# Fitting an antibody to a DUF1488 protein

How do you cover a greasy patch of protein when charged groups lie all around it? Nonpolar side chains tend to gain from leaving water, while charged ones pay for it unless they find a partner. That is the problem posed by our target, a DUF1488 domain-containing protein from Hyphomicrobiales, and the binder facing it is an antibody Fv.

Here is the target: MSLSFPNRSRSYDASTNRIRFIGHDGMFEVPFLVDADVFPGASTEAAYLAAFDAGRDVIQRAAAKAYGYTRRRLYILTASDFR

And here is the starting antibody: VH: EVQLVESGGGLVQPGGSLRLSCAASGFTFSNAVMNWVRQAPGKGLEWVGEIDNKDKDYTTHYAESVKGRFTISRDDSKNSLYLQMNSLKTEDTAVYYCARLRLAMSSSGTASLTFDPWGQGTTVTVSS VL: DIVMTQTPLSLSVTPGQPASISCKSSQSDVGGHLRSNLNWVLQKPGQSPQRLIYEASYRASGVPDRFSGSGSGTDFTLKISRVEAEDVGVYYCMQLAKLPTFGQGTKLEIK

The two are predicted to dock like this:
Amino acid sequence: MSLSFPNRSRSYDASTNRIRFIGHDGMFEVPFLVDADVFPGASTEAAYLAAFDAGRDVIQRAAAKAYGYTRRRLYILTASDFR
Amino acid sequence: EVQLVESGGGLVQPGGSLRLSCAASGFTFSNAVMNWVRQAPGKGLEWVGEIDNKDKDYTTHYAESVKGRFTISRDDSKNSLYLQMNSLKTEDTAVYYCARLRLAMSSSGTASLTFDPWGQGTTVTVSS
Amino acid sequence: DIVMTQTPLSLSVTPGQPASISCKSSQSDVGGHLRSNLNWVLQKPGQSPQRLIYEASYRASGVPDRFSGSGSGTDFTLKISRVEAEDVGVYYCMQLAKLPTFGQGTKLEIK
């Protein structure tokens, strides 16, 4: 089964400074986080979510790569996932 | 304000050891990929090594010139990056900088990597 | 390892005149990955390195528009349209597409 992203919802969590989004491995939901610090110049929830939306394709490819590399309890995407 | 401050530089004899520190503030250090870069007197910049975050099991990579002699480590609870330098040589004389590898996401949705920020540097002199 | 080769290694420029620095990669750019991760860094005398250009052509915050970057494939260029006294220092290209490597640096001086 491959990872897909039919659910386009995303949310910003100010307490951890991360954006949450959801992938699917068949019927199973796979939660992802991306560090909001990867978005230079953004400082508000609206700006972070706008930056996420603009970069969604790149972020989702990085998420799929991280998912295929190893299994984890939690996937937090950071700069290394985009190399 | 995002900041990196190096410390621990000094004078050491060849074959000696020294441990550098880099204190981070203003960003989520535990998620960051951190780097050491050095500059010998009158010379250019040379990458020394990197350490990834906990999600990548703190994987490290080193320049060939330091492999086996230098060890990068981190303490996420102290927001600190370390460089342990052993078996020092005169050619290790340099200013040592820490730098954060950062993703810059453009408004067009492209992803690019940069070093942001750079620290101020700490000087290591290896001399008999 | 990707080797980055800068030319020239030294420039002496009359104030107000343009300057151009070349940076060439030893490896081909696959899918624009090198260009996406090609940076220029300025080190002014007595200072730590500072960001100048990222993604080959985007200026970092606070960088004047007389600085411009371009290039693709293996060939990248930094241009200063009108050199000023505050531009003196050493310019490095740097790639972050793989393990980081720097060009040798280009020292810019005022005539």
């Amino acid at each position: 089964m491959s990872l897909s992203f039919p659910n386009r919802s995303r949310s910003y969590d100010a307490s951890t400074n991360r954006i949450r989004f959801i992938g699917h491995d068949g019927m199973f939901e796979v939660p992802f986080l991306v560090d909001a610090d990867v978005f230079p110049g953004a400082s508000t929830e609206a700006a972070y979510l706008a930056a996420f939306d603009a970069g969604r394709d790149v972020i989702q490819r990085a998420a799929a790569k991280a998912y295929g590399y190893t299994r984890r309890r939690l996937y937090i995407l950071t700069a290394s996932d985009f190399r | 304000e995002v900041q990196l401050v190096e410390s621990g530089g000094g004078l050491v004899q060849p074959g000696g050891s020294l441990r550098l520190s880099c204190a981070a503030s203003g960003f989520t250090f535990s998620n960051a990929v951190m780097n050491w870069v050095r500059q010998a007197p009158g010379k250019g910049l040379e990458w020394v090594g990197e350490i990834d975050n906990k999600d990548k099991d703190y994987t490290t990579h080193y320049a060939e010139s330091v492999k086996g002699r230098f060890t990068i480590s981190r303490d996420d609870s102290k927001n600190s990056l370390y460089l342990q330098m052993n078996s020092l040589k005169t050619e290790d004389t340099a200013v040592y900088y820490c730098a954060r590898l950062r993703l810059a996401m453009s408004s067009s949705g492209t992803a690019s990597l940069t070093f942001d920020p750079w620290g101020q540097g700490t000087t290591v002199t290896v001399s008999s | 390892d990707i080797v980055m080769t800068q030319t020239p290694l030294s420039l002496s420029v009359t104030p107000g005149q343009p300057a151009s620095i070349s940076c060439k990669s030893s490896q081909s750019d696959v899918g624009g990955h090198l260009r996406s991760n090609l940076n220029w860094v300025l080190q002014k005398p007595g200072q730590s390195p500072q960001r100048l250009i990222y993604e080959a052509s985007y200026r970092a915050s606070g960088v004047p528009d007389r600085f411009s970057g371009s290039g693709s494939g293996t060939d990248f260029t930094l241009k200063i349209s009108r050199v000023e006294a505050e531009d003196v220092g050493v310019y490095y290209c740097m790639q972050l597409a793989k393990l980081p490597t720097f060009g040798q640096g280009t020292k810019l001086e005022i005539k």

Every structure and every change in binding that follows comes from a computer model's assessment of the interface, and none is measured. The prefixes H: and L: mark the antibody's heavy and light chains, and target residues have no prefix. Numbering runs sequentially along each chain. Each mutant is made from the best design so far, which we call the working design.

## H:D55S and L:H33D

We begin in the second heavy-chain binding loop, CDR-H2, where H:D55 makes a backbone hydrogen bond to R72. Over in CDR-L1, L:H33 only brushes F82 and R83. Predicted affinity after these two substitutions stands above that of the starting antibody, so this mutant becomes the working design.

The serine rests against I76, while the new aspartate has no lasting partner. Elsewhere, H:T28 picks up hydrogen bonds to N17 and D37, and some contacts with T78 and S80 disappear. A small neutral residue may suit the nonpolar I76 better than a charged one, but we cannot divide the credit between the substitutions.

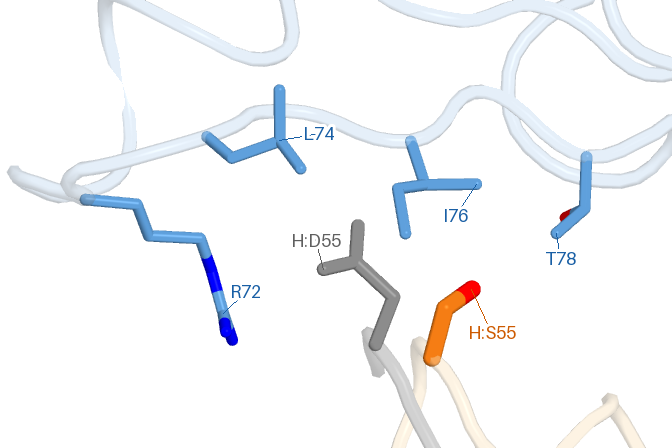
H:D55S is shown with the old side chain in gray, the new one in orange, and target residues R72, L74, I76 and T78 in blue. Each close-up shows one of several predicted models, with close polar atoms joined by dashes; the text follows the consensus of the predictions, so the two can differ.

## H:R102I and H:G109V

Now we move to CDR-H3. H:R102 hydrogen-bonds to the backbone of D37 and F39 and lies against V38 and P40, while H:G109 skims A54, G55 and V58. With isoleucine and valine in their places, the mutant looks, in the model, like neither a better nor a worse binder, and we keep the working design.

Isoleucine retains only P40, and valine hardly reaches the target. The arginine's hydrogen bonds may be dispensable, or a new backbone bond between H:L103 and V38 may make up for them.

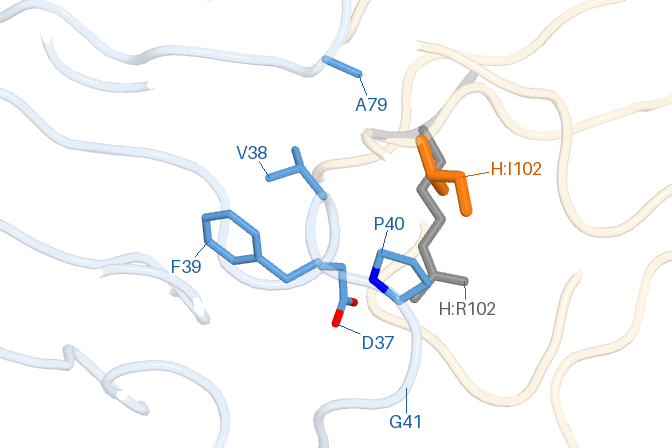
H:R102I is shown beside target residues D37, V38, F39 and P40.

## H:A32N and H:L101D

H:A32 grazes D35, and H:L101 sits against A79. Our model estimates that changing them to asparagine and aspartate greatly diminishes binding.

Notice that H:D101 does form a salt bridge, with R83. Putting a charge beside the methyl group of A79 probably costs more than that bridge returns. But H:N32, which just reaches D37, may share the blame, since its neighbours lose hydrogen bonds to T16 and N17.

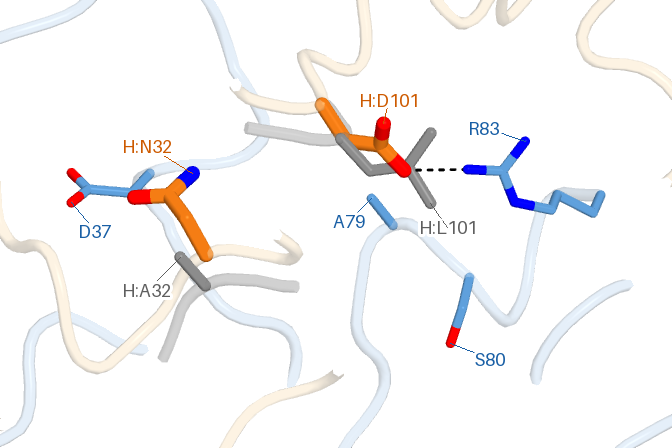
H:L101D and H:A32N are shown with target residues D37, A79, S80 and R83.

## H:L103N

H:L103 nestles against V38 and F82, and here it alone changes, to an asparagine of similar size. As a result, predicted affinity decreases sharply.

The asparagine touches the same two residues, so contact alone is not enough. The likely trouble is that its amide gives up water for side chains that offer no hydrogen bonds in return.

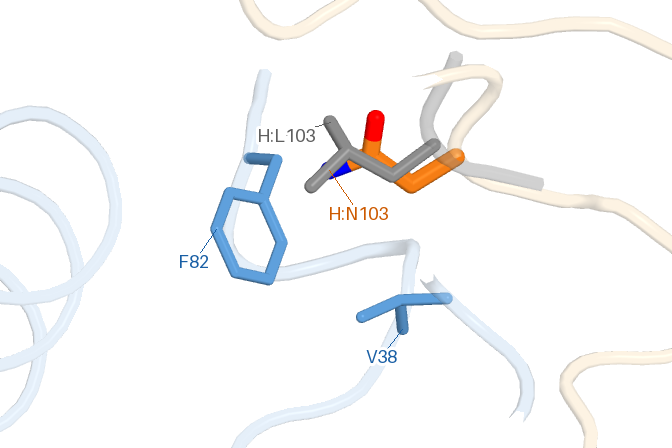
H:L103N is shown against target residues V38 and F82.

## H:K56L and H:M105N

H:K56 forms a salt bridge with D81 and a hydrogen bond to the backbone of I76. H:M105 lies against F39, P40 and G55. Per the model, binding after the change to leucine and asparagine moves far downward from the working design.

The model cannot place this mutant reliably, so we have no new contacts to read. Losing a charge pair could be responsible, and so could making a hydrophobic contact polar.

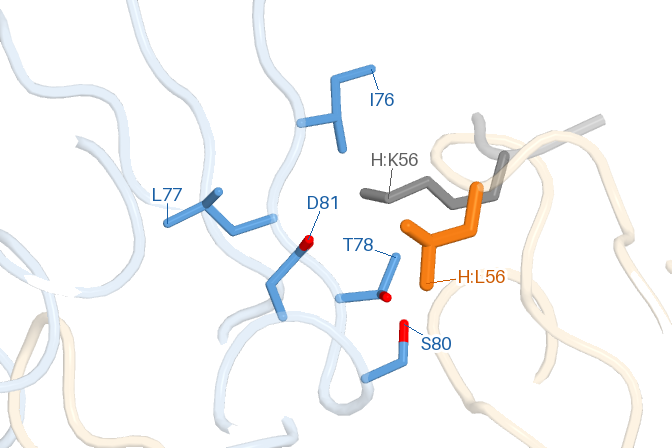
H:K56L is shown near target residues I76, T78, S80 and D81, with the mutant laid onto the earlier design's pose.

## H:S55D and H:L103Q

Here H:S55, which rests on I76, returns to aspartate, and H:L103, on V38 and F82, becomes glutamine. Computed affinity afterwards stands far below that of the working design.

The aspartate makes a salt bridge with R72, and the glutamine touches V38, A79 and F82. Once again an amide sits on nonpolar surface, which is a plausible cause. Undoing the serine may also contribute, and H:T28 loses its hold on N17.

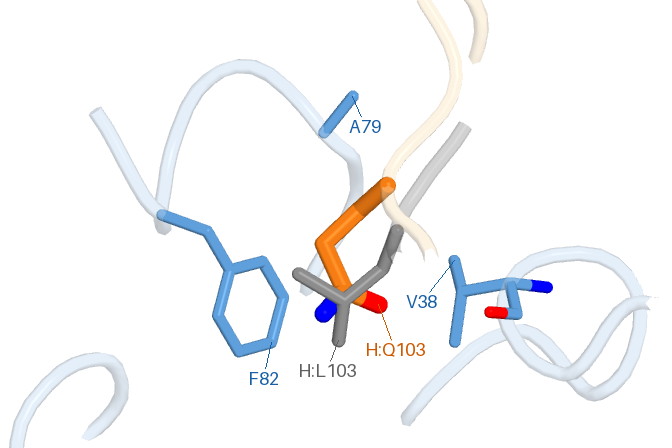
H:L103Q is shown among target residues V38, A79 and F82.

## H:L103E and L:L96P

This time glutamate replaces the leucine on V38 and F82, and proline replaces L:L96, a CDR-L3 residue at the edge of R83. The modelled mutant looks like a much worse binder than the working design.

Glutamate stays against V38 and F82, where neither can balance its charge. That seems the likeliest cost, although the proline, which has no stable target contact, could also distort its own loop.

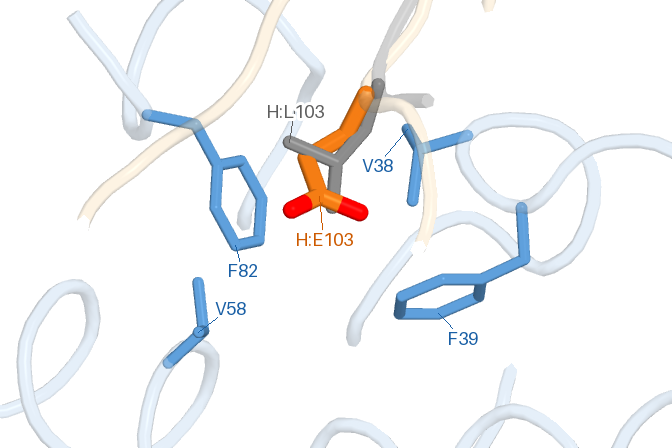
H:L103E is shown with target residues V38, F39, V58 and F82.

## H:V33I and H:L113D

H:V33 lightly touches T78, A79 and S80, while H:L113 presses against A79, F82 and R83. Our model estimates that isoleucine at the first position and aspartate at the second severely weaken binding.

No dependable arrangement of the complex emerges. We might suspect the aspartate, which brings a charge toward A79 and F82, but we cannot exclude crowding by the larger isoleucine.

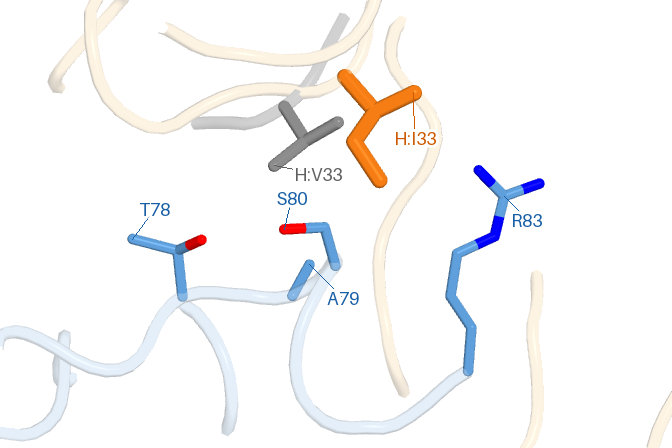
H:V33I is shown beside target residues T78, A79, S80 and R83.

## H:L103A and H:T110H

Now H:L103, on V38 and F82, shrinks to alanine, and H:T110, which grazes V58, becomes histidine. With these substitutions predicted affinity holds, and the working design stays as it is.

Alanine touches A79 and F82, and histidine remains on the fringe of V58. Compare that with asparagine, glutamine and glutamate at H:103. Unless the histidine is compensating, staying nonpolar seems to matter more there than being large.

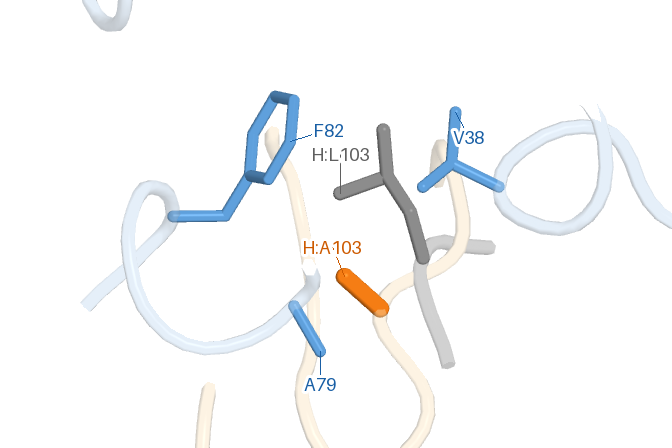
H:L103A is shown with target residues V38, A79 and F82.

## H:N31R

In CDR-H1, H:N31 hydrogen-bonds to R18, D35 and the backbone of T16 and N17. It alone changes, to arginine. Per the model, binding moves upward, and we carry this mutant forward as the working design.

Arginine keeps the bond to T16 and forms a salt bridge with D35. It also lies against R18, so the new charge pair apparently outweighs repulsion from a like charge. Shifts elsewhere may matter too: H:S55 and H:D57 engage R72, while H:T28 lets go of N17.

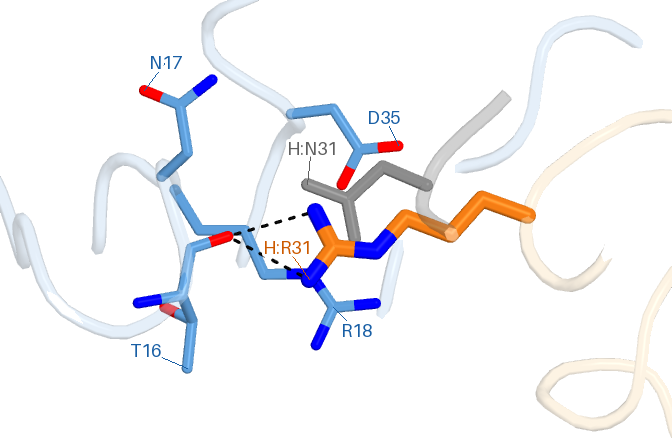
H:N31R is shown among target residues T16, N17, R18 and D35.

## H:E50D and H:G109S

H:E50 forms a salt bridge with R83, and H:G109 skims the helix carrying A54, G55 and V58. With aspartate and serine in their places, expected affinity stands well below that of the working design.

The shorter acid still reaches R83, and the serine has no persistent contact, so the local contacts don't explain the drop. Shortening the bridge might pull CDR-H2 out of position, which would fit the hydrogen bonds lost at H:S55 and H:K56.

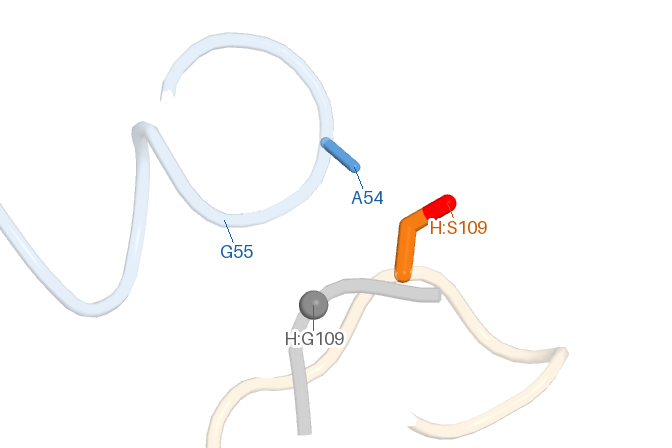
H:G109S is shown near target residues A54 and G55.

## H:E50W and L:G32W

Both of these positions face R83, H:E50 through its salt bridge and L:G32 only marginally. With tryptophan at each, the mutant is predicted to be a far worse binder than the working design.

H:W50 lies against S80 and R83, and L:W32 spreads across V58, R61, F82 and R83. The salt bridge, however, is gone. The added surface probably cannot replace it, and two bulky rings may also crowd the site.

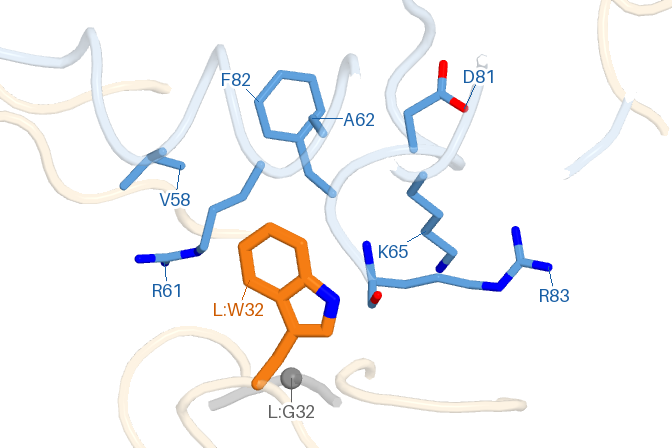
L:G32W is shown with target residues including V58, R61, F82 and R83.

## H:M105I and L:K98S

In the current working design, H:M105 touches V38, F39, G55, V58 and I59, and its backbone hydrogen-bonds to that of V38. L:K98 merely brushes R83. Our model estimates that changing them to isoleucine and serine boosts binding, so both enter the working design.

Isoleucine preserves the backbone bond and trades G55 for F82, while H:A111 settles against V58. The serine remains peripheral. A branched, less flexible side chain may fit this hydrophobic cluster better, though the pair does not isolate that effect.

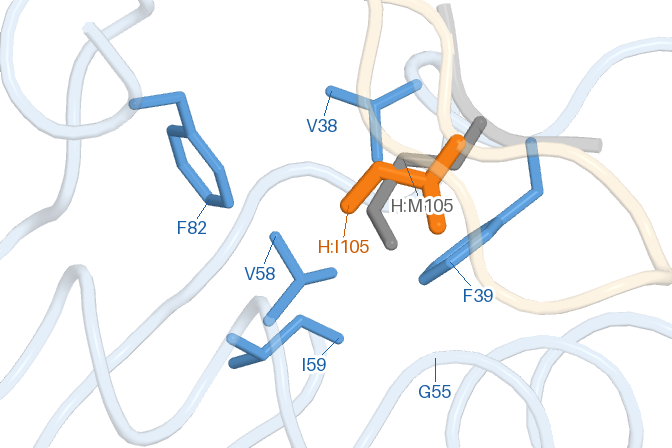
H:M105I is shown among target residues V38, F39, G55, V58, I59 and F82.

## H:T114H and L:S98K

H:T114, which has no regular target contact, becomes histidine, and L:S98, at the margin of R83, returns to lysine. After these substitutions computed affinity holds, and we keep the working design.

The histidine finds no partner, and the lysine only skims R83. This suggests that the preceding gain comes mostly from H:I105, provided the histidine is not masking a loss.

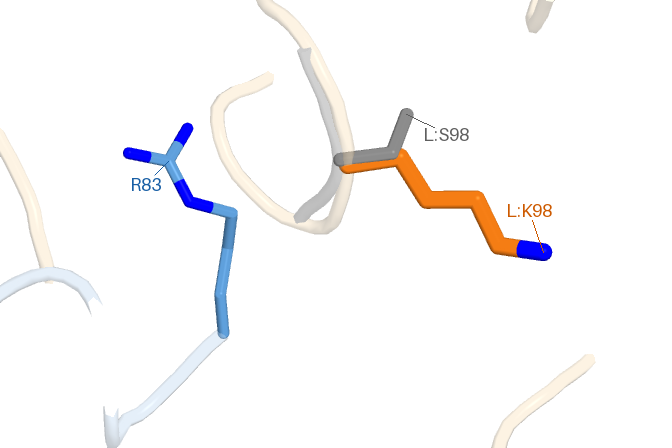
L:S98K is shown beside target residue R83.

## H:I105S and H:G109F

H:I105 sits among V38, F39, V58, I59 and F82, and H:G109 lies just off the nearby helix. Per the model, binding after the change to serine and phenylalanine moves downward.

Serine loses those contacts and the backbone bond to V38, and is left grazing P40. Phenylalanine leans on A54, but a ring at the edge apparently cannot make up for leaving the cluster unfilled.

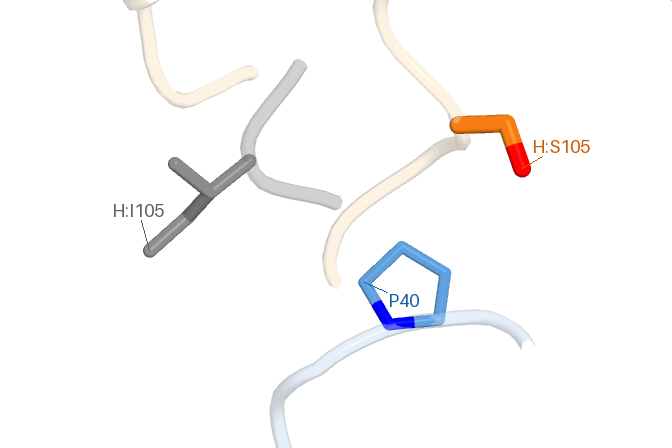
H:I105S is shown near target residue P40, with the old binder laid onto the new pose.

## H:D52N

H:D52 hydrogen-bonds to T78 and S80, and asparagine offers nearly the same shape without the charge. Predicted affinity after this substitution stands level with that of the working design, which keeps its aspartate.

Both hydrogen bonds survive. These hydroxyl-bearing residues seem to need a polar partner, charged or not.

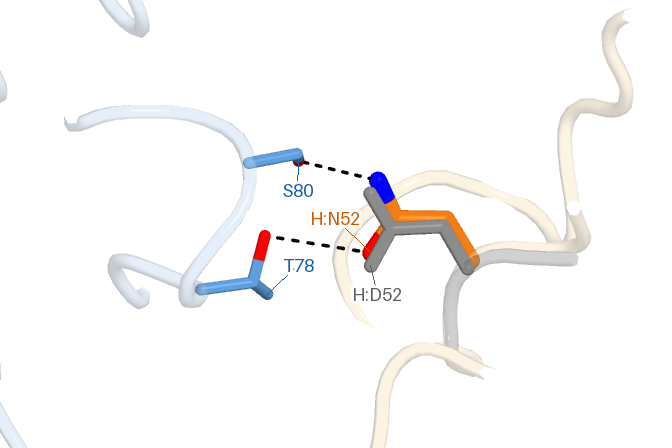
H:D52N is shown with target residues T78 and S80.

## The resulting design

The best design of the series carries H:N31R, H:D55S, H:M105I, L:H33D and L:K98S. It is predicted to bind far better than the starting antibody, and its interface is modelled with confidence.

Here is its sequence: VH: EVQLVESGGGLVQPGGSLRLSCAASGFTFSRAVMNWVRQAPGKGLEWVGEIDNKSKDYTTHYAESVKGRFTISRDDSKNSLYLQMNSLKTEDTAVYYCARLRLAISSSGTASLTFDPWGQGTTVTVSS VL: DIVMTQTPLSLSVTPGQPASISCKSSQSDVGGDLRSNLNWVLQKPGQSPQRLIYEASYRASGVPDRFSGSGSGTDFTLKISRVEAEDVGVYYCMQLASLPTFGQGTKLEIK

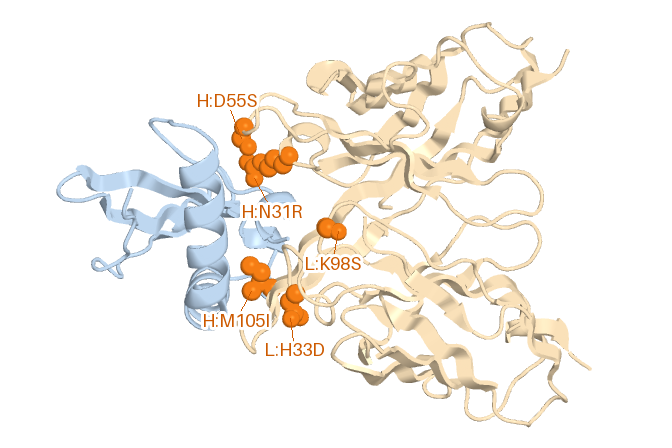
The whole final complex is shown with the target in pale blue, the antibody in pale orange, and the side chains that differ from the start as orange spheres.

## What this target wants

At the centre, the predictions favor a nonpolar face on CDR-H3. The best design has isoleucine at H:105, reaching V38, F39, V58, I59 and F82, and leucines at H:101 and H:113 covering A79. H:103 takes leucine and appears to tolerate alanine.

Around that centre, they favor matched polar partners: arginine at H:31 for D35, glutamate at H:50 for R83, lysine at H:56 for D81, and aspartate or asparagine at H:52 for T78 and S80. Serine at H:55 sits well beside I76. Several of these preferences rest on paired substitutions and are therefore tentative.

The predictions argue against amides, acids or serine in place of the central hydrophobic residues, and against trading a salt bridge for bulk. A new contact is worth judging by whether its chemistry suits the surface it covers.